# A nanobody against a flavin reductase like domain

A tryptophan, set in a strand among small and acidic residues, is the most distinctive residue of this site on the flavin reductase like domain-containing protein. No binding was measured for this account, and every structure and effect in it is a prediction.

Target sequence: MSESGSGSFEALVARLDYPMFLVTTRAGDDTAGCLVGFASQTSINPPRFMIGLSKKNHTFRVARNATHLAVHVVARRQLLLAQLFGSETGDRVNKFDRCAWHGGPEGLPVLDDADAWFVGAIRRRFDLGDHVGHLLEPVAGESPDALDDWITFADVRDLTPGHEA

Starting nanobody: QLQLVESGGGLVQPGGSLRLSCAASGFTFSSRRLAWVRQPHGKGLEYIAQINPDLGKTYYSDSVKGRFTISRDNAKNTLYLQMNSLKPEDTAMYYCAKSGTGSGGSKMYKGQGTQVTVSS

In silico complex, binder last:
């Protein structure tokens, strides 16, 4: 309900749709993961991908001491998995007790139900405001022969309405 | 039918070498990323090496980098792990692995494994 002309940016971005990713990481014995929408490839050669983590998110706190992130693509049929990683469940609930996963490259959790994933080395961190951008160099991953379905912002819009984005 | 059959394990002294093989069938071998994972007795799986389909881009964990070499022979549908400068901490069951395709494609499928034991 913005009534000012300067609010047109906010109205525009609220109407956009874009892929969402499940991101996991590890630092020592600490693992964490969350649903991320602030994500894009940022270079083709060399390949680079950037993940924005909210400064309020527990995953960001673990990622401060991590060297890598794992980035996952999940299909719309895996909406419950996206909801698990997108909703705050409190410190008493370990998300990794509620999903199937295995140890992947660099010891990062790789989610079994994802259709594709890659592990990227964190090369730089950028303070972007309420998020920190993590610039990734892909070092390992898997993708199917075809990838034609994935969770988008429109599918999960109501999980974190306006304060954990 | 998808099959992954590891071989080439055995008992070796520290500093020695072994070459593991994995015979694969039931999928398009040349188009898939393949991996070696290992499990020391009583411990979790460790992801140690991966090879991409195009031009053989590789990944190695720090624990094996410089000592192990992953390779593939697409004509024989065979994945290899050359292990040099073996140490007692390399003692483990070694598995060849692939992910699935499509739905739940990141699930890891591994063979029965081959035992490598490094001791005097």
């Amino acid at each position: 309900m913005s009534e000012s002309g300067s609010g047109s940016f906010e109205a525009l971005v609220a109407r956009l749709d874009y892929p969402m990713f499940l991101v996991t990481t590890r630092a020592g014995d600490d693992t964490a993961g969350c649903l991320v929408g602030f994500a894009s490839q940022t270079s083709i050669n060399p390949p680079r991908f950037m993940i924005g983590l909210s400064k309020k998110n527990h995953t960001f706190r673990v990622a401060r001491n991590a060297t890598h992130l794992a980035v996952h693509v999940v299909a719309r049929r895996q909406l419950l998995l996206a909801q698990l990683f997108g909703s705050e469940t409190g410190d008493r609930v370990n998300k990794f007790d509620r999903c199937a996963w295995h140890g992947g490259p660099e010891g990062l959790p790789v989610l079994d139900d994802a259709d594709a994933w890659f592990v990227g080395a964190i090369r730089r961190r950028f303070d972007l405001g309420d998020h920190v951008g993590h610039l990734l160099e892909p070092v390992a991953g898997e993708s199917p022969d075809a990838l034609d379905d994935w969770i988008t912002f429109a599918d999960v819009r109501d999980l974190t309405p306006g304060h954990e984005a | 039918q998808l099959q992954l059959v590891e071989s080439g394990g055995g008992l070796v002294q520290p500093g020695g070498s072994l070459r593991l093989s994995c015979a694969a069938s039931g999928f398009t071998f040349s188009s898939r990323r393949l991996a070696w994972v290992r499990q020391p007795h009583g411990k979790g799986l460790e992801y140690i090496a991966q090879i991409n389909p195009d031009l053989g881009k590789t990944y190695y964990s720090d624990s094996v980098k410089g000592r192990f070499t992953i390779s593939r022979d697409n004509a024989k549908n065979t994945l290899y792990l050359q292990m040099n400068s073996l140490k007692p901490e390399d003692t483990a069951m070694y598995y060849c692995a692939k992910s699935g395709t499509g739905s739940g494609g990141s699930k890891m499928y591994k063979g029965q494994g081959t035992q490598v034991t490094v001791s005097s």

Each trial mutated the template, meaning the best design up to that point. Numbering runs sequentially along each chain and follows no antibody scheme. Residues belong to the nanobody unless assigned to the target.

## 1. K107I

K107I was computed to be strongly unfavorable. K107 had shared a main-chain hydrogen bond with target D112, and the variant could not be placed reliably on the target. Isoleucine has the same backbone groups, so the loss of positive charge beside an acidic loop may have mattered.

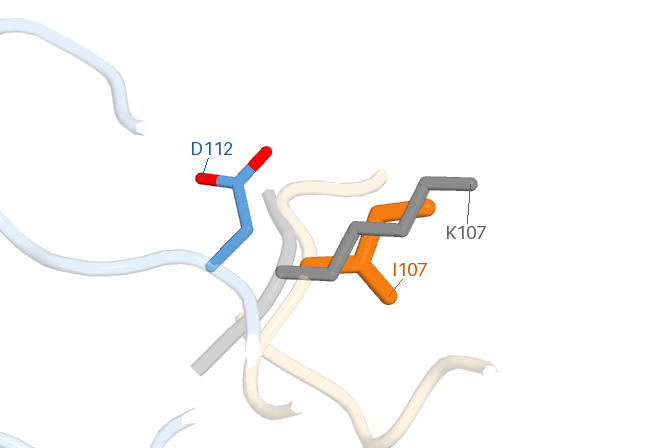
K107I overlaid on the template's pose near target D112, with the old side chain gray, the new one orange and the target blue. The close-ups each come from a single predicted structure, whose polar contacts are dashed; the description keeps to bonds found in a majority of the models.

## 2. R33N+Q50S+G102H

R33N+Q50S+G102H was expected to hurt. R33 and Q50 had hydrogen-bonded to the backbone of target G141, and R33 had also rested against target G141 and E142, while G102 only grazed the surface. No dependable binding mode emerged. The shorter residues at 33 and 50 may have fallen short of the strand.

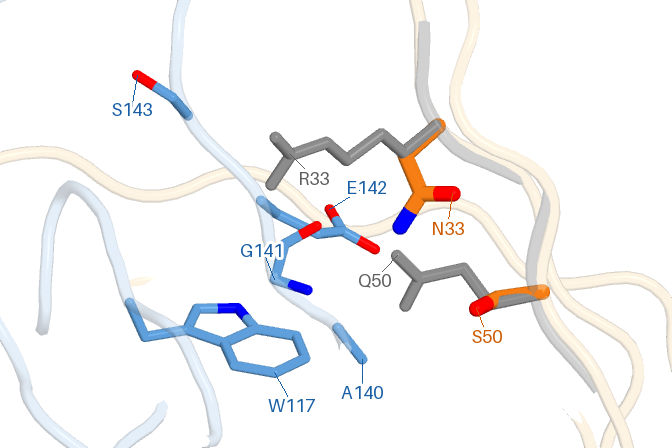
R33N and Q50S overlaid on the template's pose, with target W117, G141 and E142.

## 3. S106M

S106M was expected to hurt badly. The serine had nestled against target A114, hydrogen-bonding to its backbone through both main chain and hydroxyl. Methionine is longer and lacks that hydroxyl, which may explain why the complex became uncertain.

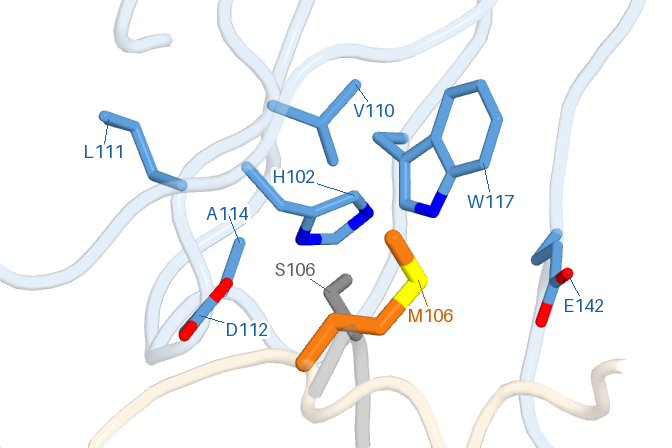
S106M superimposed on the template's pose, with target D112, A114 and W117.

## 4. K107E

K107E was computed to be highly unfavorable. It reversed the charge of the residue bonded to target D112 and left no credible placement. Repulsion was plausible, but neutral isoleucine had also fared poorly, suggesting that lysine itself contributed something.

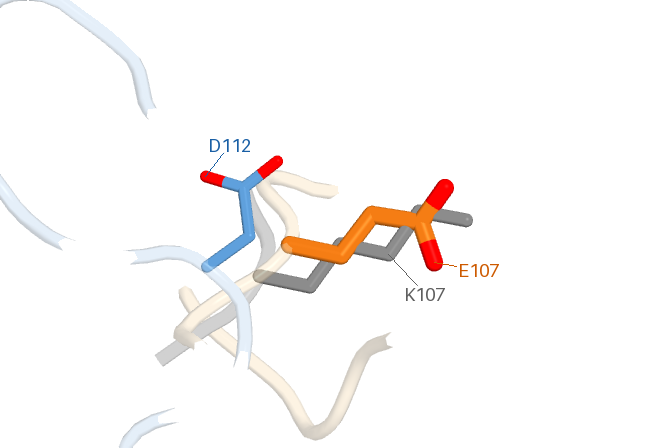
K107E superimposed on the template's pose beside target D112.

## 5. S31Y+S106L+M108Q

S31Y+S106L+M108Q was expected to hurt considerably. S31 had no lasting partner, but S106 had bonded to target A114 and M108 had lain against target H102. The variant's position was unresolved. Losing the hydroxyl at 106 or the nonpolar contact at 108 could each have contributed.

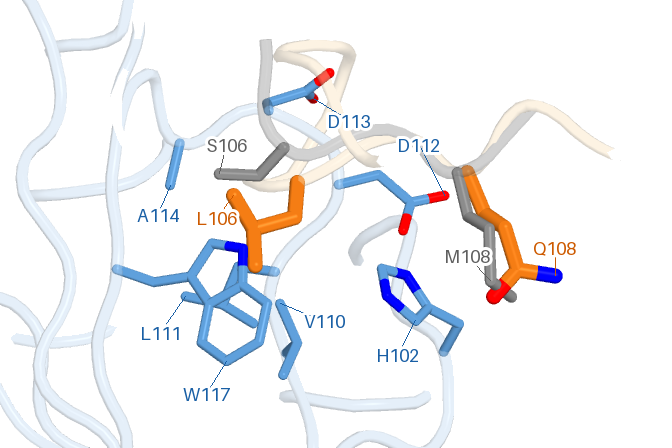
S106L and M108Q overlaid on the template's pose, with target H102, D112 and A114.

## 6. R32I+Y59F+S103Y

R32I+Y59F+S103Y was computed to be very unfavorable, leaving the starting design as the template. R32 had formed a salt bridge with target D145, and S103 a hydrogen bond with target R77. Y59 had lain against target P105, E106 and A140, hydrogen-bonding to both backbone and side chain of that glutamate. With several polar groups altered and no trustworthy complex, the cost could not be apportioned.

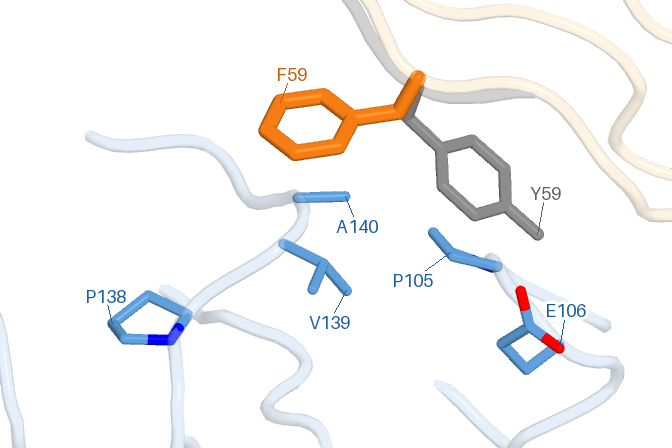
Y59F overlaid on the template's pose, with target P105, E106 and A140.

## 7. G102T

G102T was computed to be favorable and entered the template. Glycine had brushed target R77, D115 and P144, whereas threonine brushed only the proline. S103 lost its hydrogen bond to target R77, and S106 its packing against target A114. These contacts did not explain the gain.

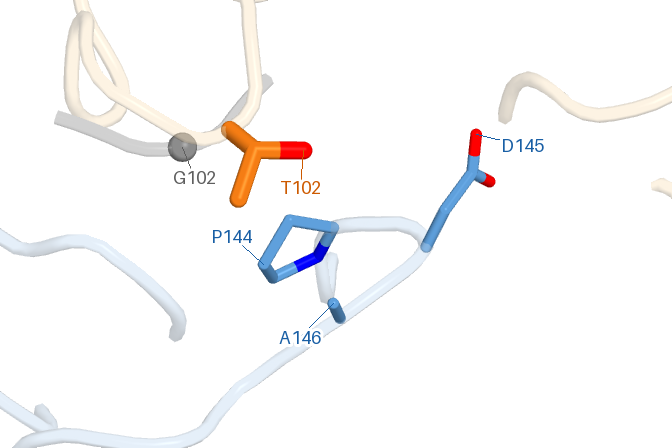
G102T with target P144, D145 and A146.

## 8. L34M+K57S

L34M+K57S was expected to help, and both mutations were carried forward. Neither position touched the target consistently before or after. An effect within the nanobody's own fold was possible, but the interface offered no explanation.

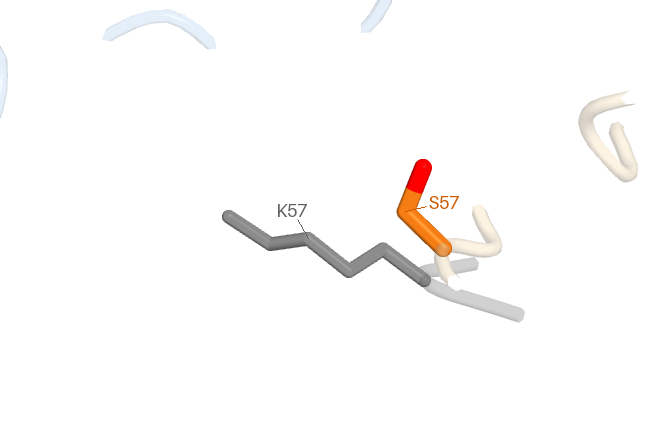
K57S, with no target residue near enough to draw.

## 9. R33N+G104N+S106H

R33N+G104N+S106H was expected to hurt severely. In this template R33 made a salt bridge with target E142, S106 bonded to the backbone of target D112 and A114, and G104 had no stable partner. The variant found no convincing orientation. Crowding by histidine would fit the earlier results at 106, although the other mutations may have shared the blame.

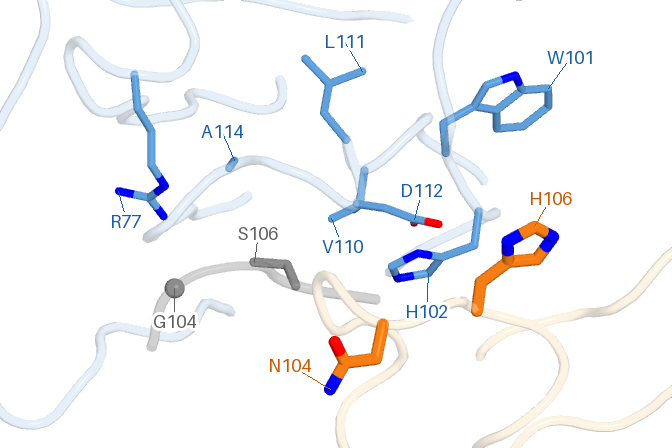
S106H and G104N superimposed on the template's pose, with target R77, D112 and A114.

## 10. R33Y

R33Y was computed to be favorable and was kept. Arginine had packed against target E142 and paired with its charge. Tyrosine gave up the salt bridge and lay across both target G141 and E142. Glycine leaves a strand's backbone exposed, and a flat ring probably covered that surface better than a flexible chain.

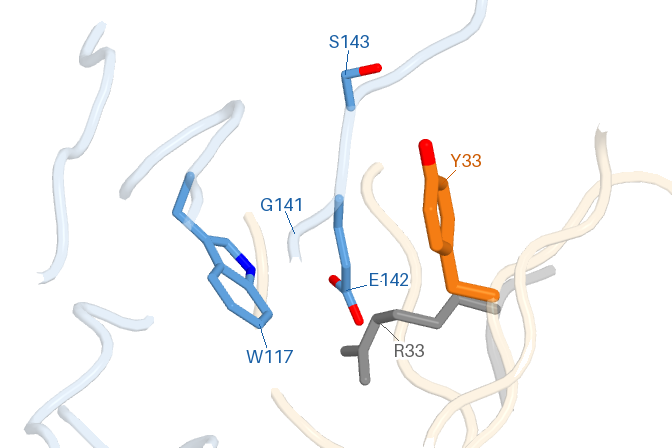
R33Y with target W117, G141, E142 and S143.

## 11. S106K

S106K was computed to be strongly unfavorable. Lysine kept the main-chain bond to target D112 but lost the bonds to target A114, and neighboring K107 lost its hold on target D112. Even beside an acidic loop, a long positive side chain here apparently disturbed the backbone pairing.

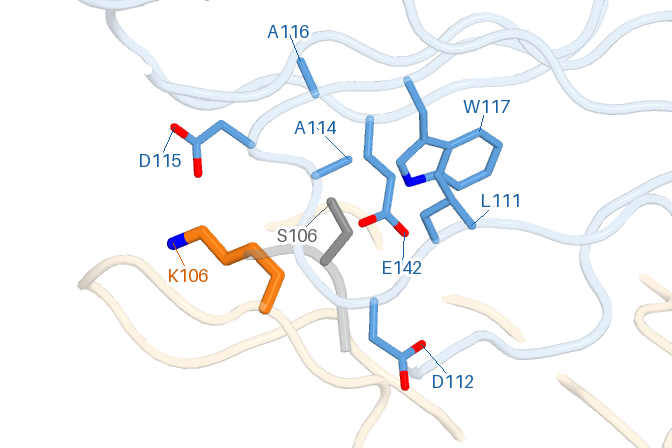
S106K with target D112, A114, W117 and E142.

## 12. Y33R+Y59F+K107F

Y33R+Y59F+K107F was expected to hurt greatly. It removed the ring over target G141, the hydroxyl beside target E106 and the lysine against target D112, and no reliable complex remained. Earlier templates had docked with R33, so the phenylalanines were the likelier cause, though neither was tested alone.

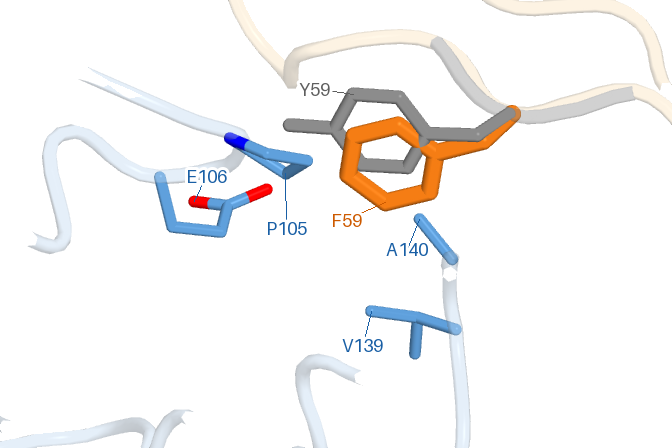
Y59F overlaid on the template's pose, with target P105, E106, V139 and A140.

## 13. L55G+T102G+G105R

L55G+T102G+G105R was expected to help and became the template, returning position 102 to glycine. Positions 55 and 102 made no persistent contact before or after. G105 had only skimmed the target from D112 to D115, but R105 made a main-chain bond with target D112 and packed against target D115 in a salt bridge. S106 also gained packing against target D112.

These gains plausibly outweighed the new arginine's closeness to the like charge of target R77, although no variant isolated its contribution.

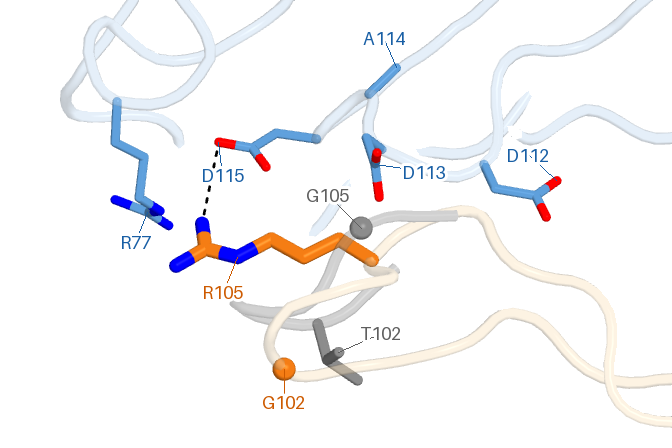
G105R and T102G with target R77, D112 and D115.

## 14. S106V

S106V was computed to be unfavorable. Valine preserved the main-chain bonds and extended the packing from target D112 to target A114, D115, W117 and E142. It could not replace serine's side-chain hydrogen bond to the backbone of target A114, which seemed to be worth more than the added contact.

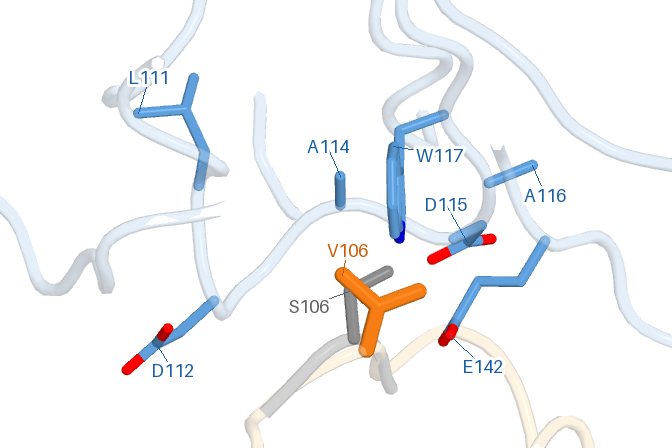
S106V with target D112, A114, D115, W117 and E142.

## 15. Y33N+Y59N+S106Y

Y33N+Y59N+S106Y was computed to be highly unfavorable. It took away the rings covering target G141 and E142 and the patch around target P105, and put a bulky ring where serine had bonded to target A114. The variant could not be positioned with confidence, and any of these changes might have been responsible.

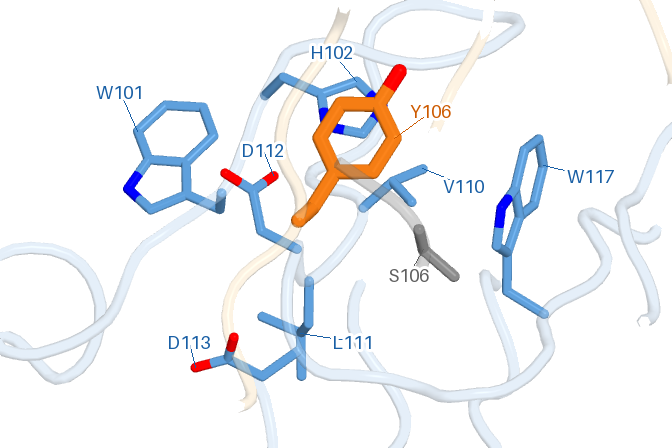
S106Y superimposed on the template's pose, with target H102, D112 and W117.

## 16. Y33Q+S106G

Y33Q+S106G was expected to hurt substantially. Glutamine traded the ring's packing on target G141 for hydrogen bonds to that residue's backbone and to target E142, and Q50 gained contact with target A140. Glycine kept only the main-chain bond to target A114. R105, though clear of target R77, lost its bond to target D112 and its salt bridge with target D115. A loosened nanobody loop would fit this pattern, but losing the ring may also have counted.

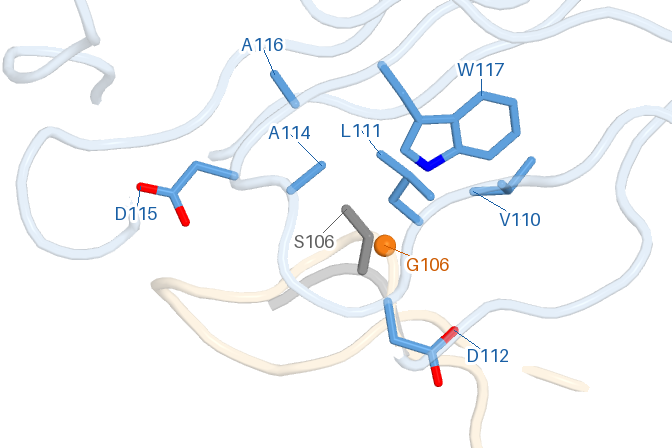
S106G with target D112, A114, D115 and W117.

## 17. T58M

T58M was computed to be about neutral and was not adopted. Neither threonine nor methionine engaged the target steadily. R105 lost its main-chain bond to target D112 without evident cost, suggesting that this bond alone was not decisive.

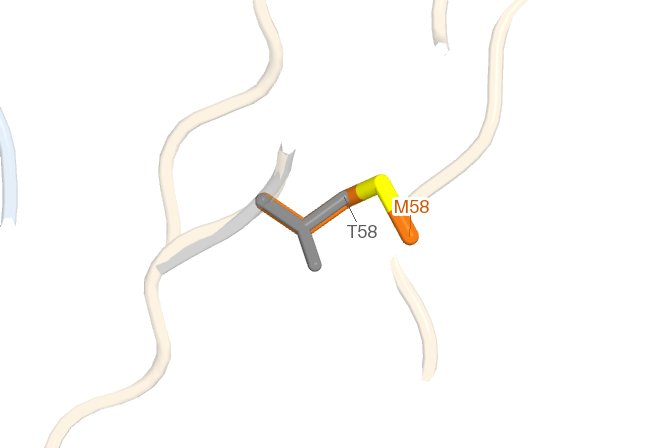
T58M, with no target residue close enough to appear.

## The final design and what the target asks of a binder

The best design was the template from trial 13. It differed from the start by R33Y+L34M+L55G+K57S+G105R and was computed to be far more favorable, with a confidently modelled interface.

Final nanobody: QLQLVESGGGLVQPGGSLRLSCAASGFTFSSRYMAWVRQPHGKGLEYIAQINPDGGSTYYSDSVKGRFTISRDNAKNTLYLQMNSLKPEDTAMYYCAKSGTGSGRSKMYKGQGTQVTVSS

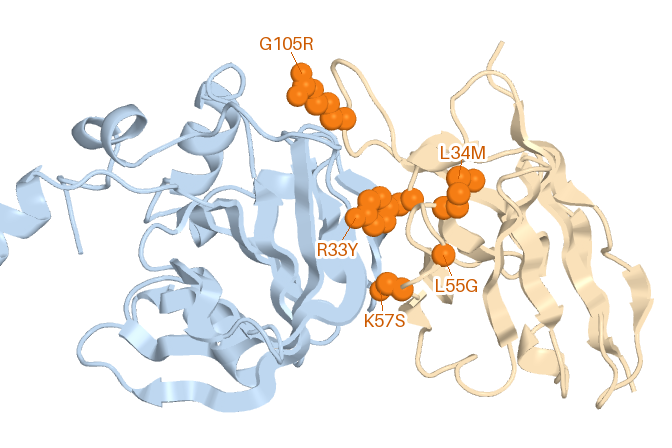
The whole final complex, with the target pale blue, the nanobody pale orange and the side chains that differ from the start as orange spheres.

The predictions favored a loop at positions 105 to 107 that paired its backbone with target D112 and A114. Position 106 called for serine, probably for its small size and hydroxyl: every variant that replaced it did worse, even when packing increased. On either side, long positive residues suited the acidic surface, with K107 against target D112 and R105, which arrived with other mutations, against target D115.

Along the strands, the favored surface was largely aromatic. Y33 covered target G141 and E142, and Y59 lay against target P105, V139 and A140 while hydrogen-bonding to target E106. Y47 on target G104 and P105, Q50 at the backbone of target G141 and M108 on target H102 completed the interface. Of these positions, only 33 was tested alone.

The predictions argued against enlarging position 106 or removing its hydroxyl, against hydrophobic or acidic residues at 107 and, less directly, against giving up the tyrosines at 33 and 59.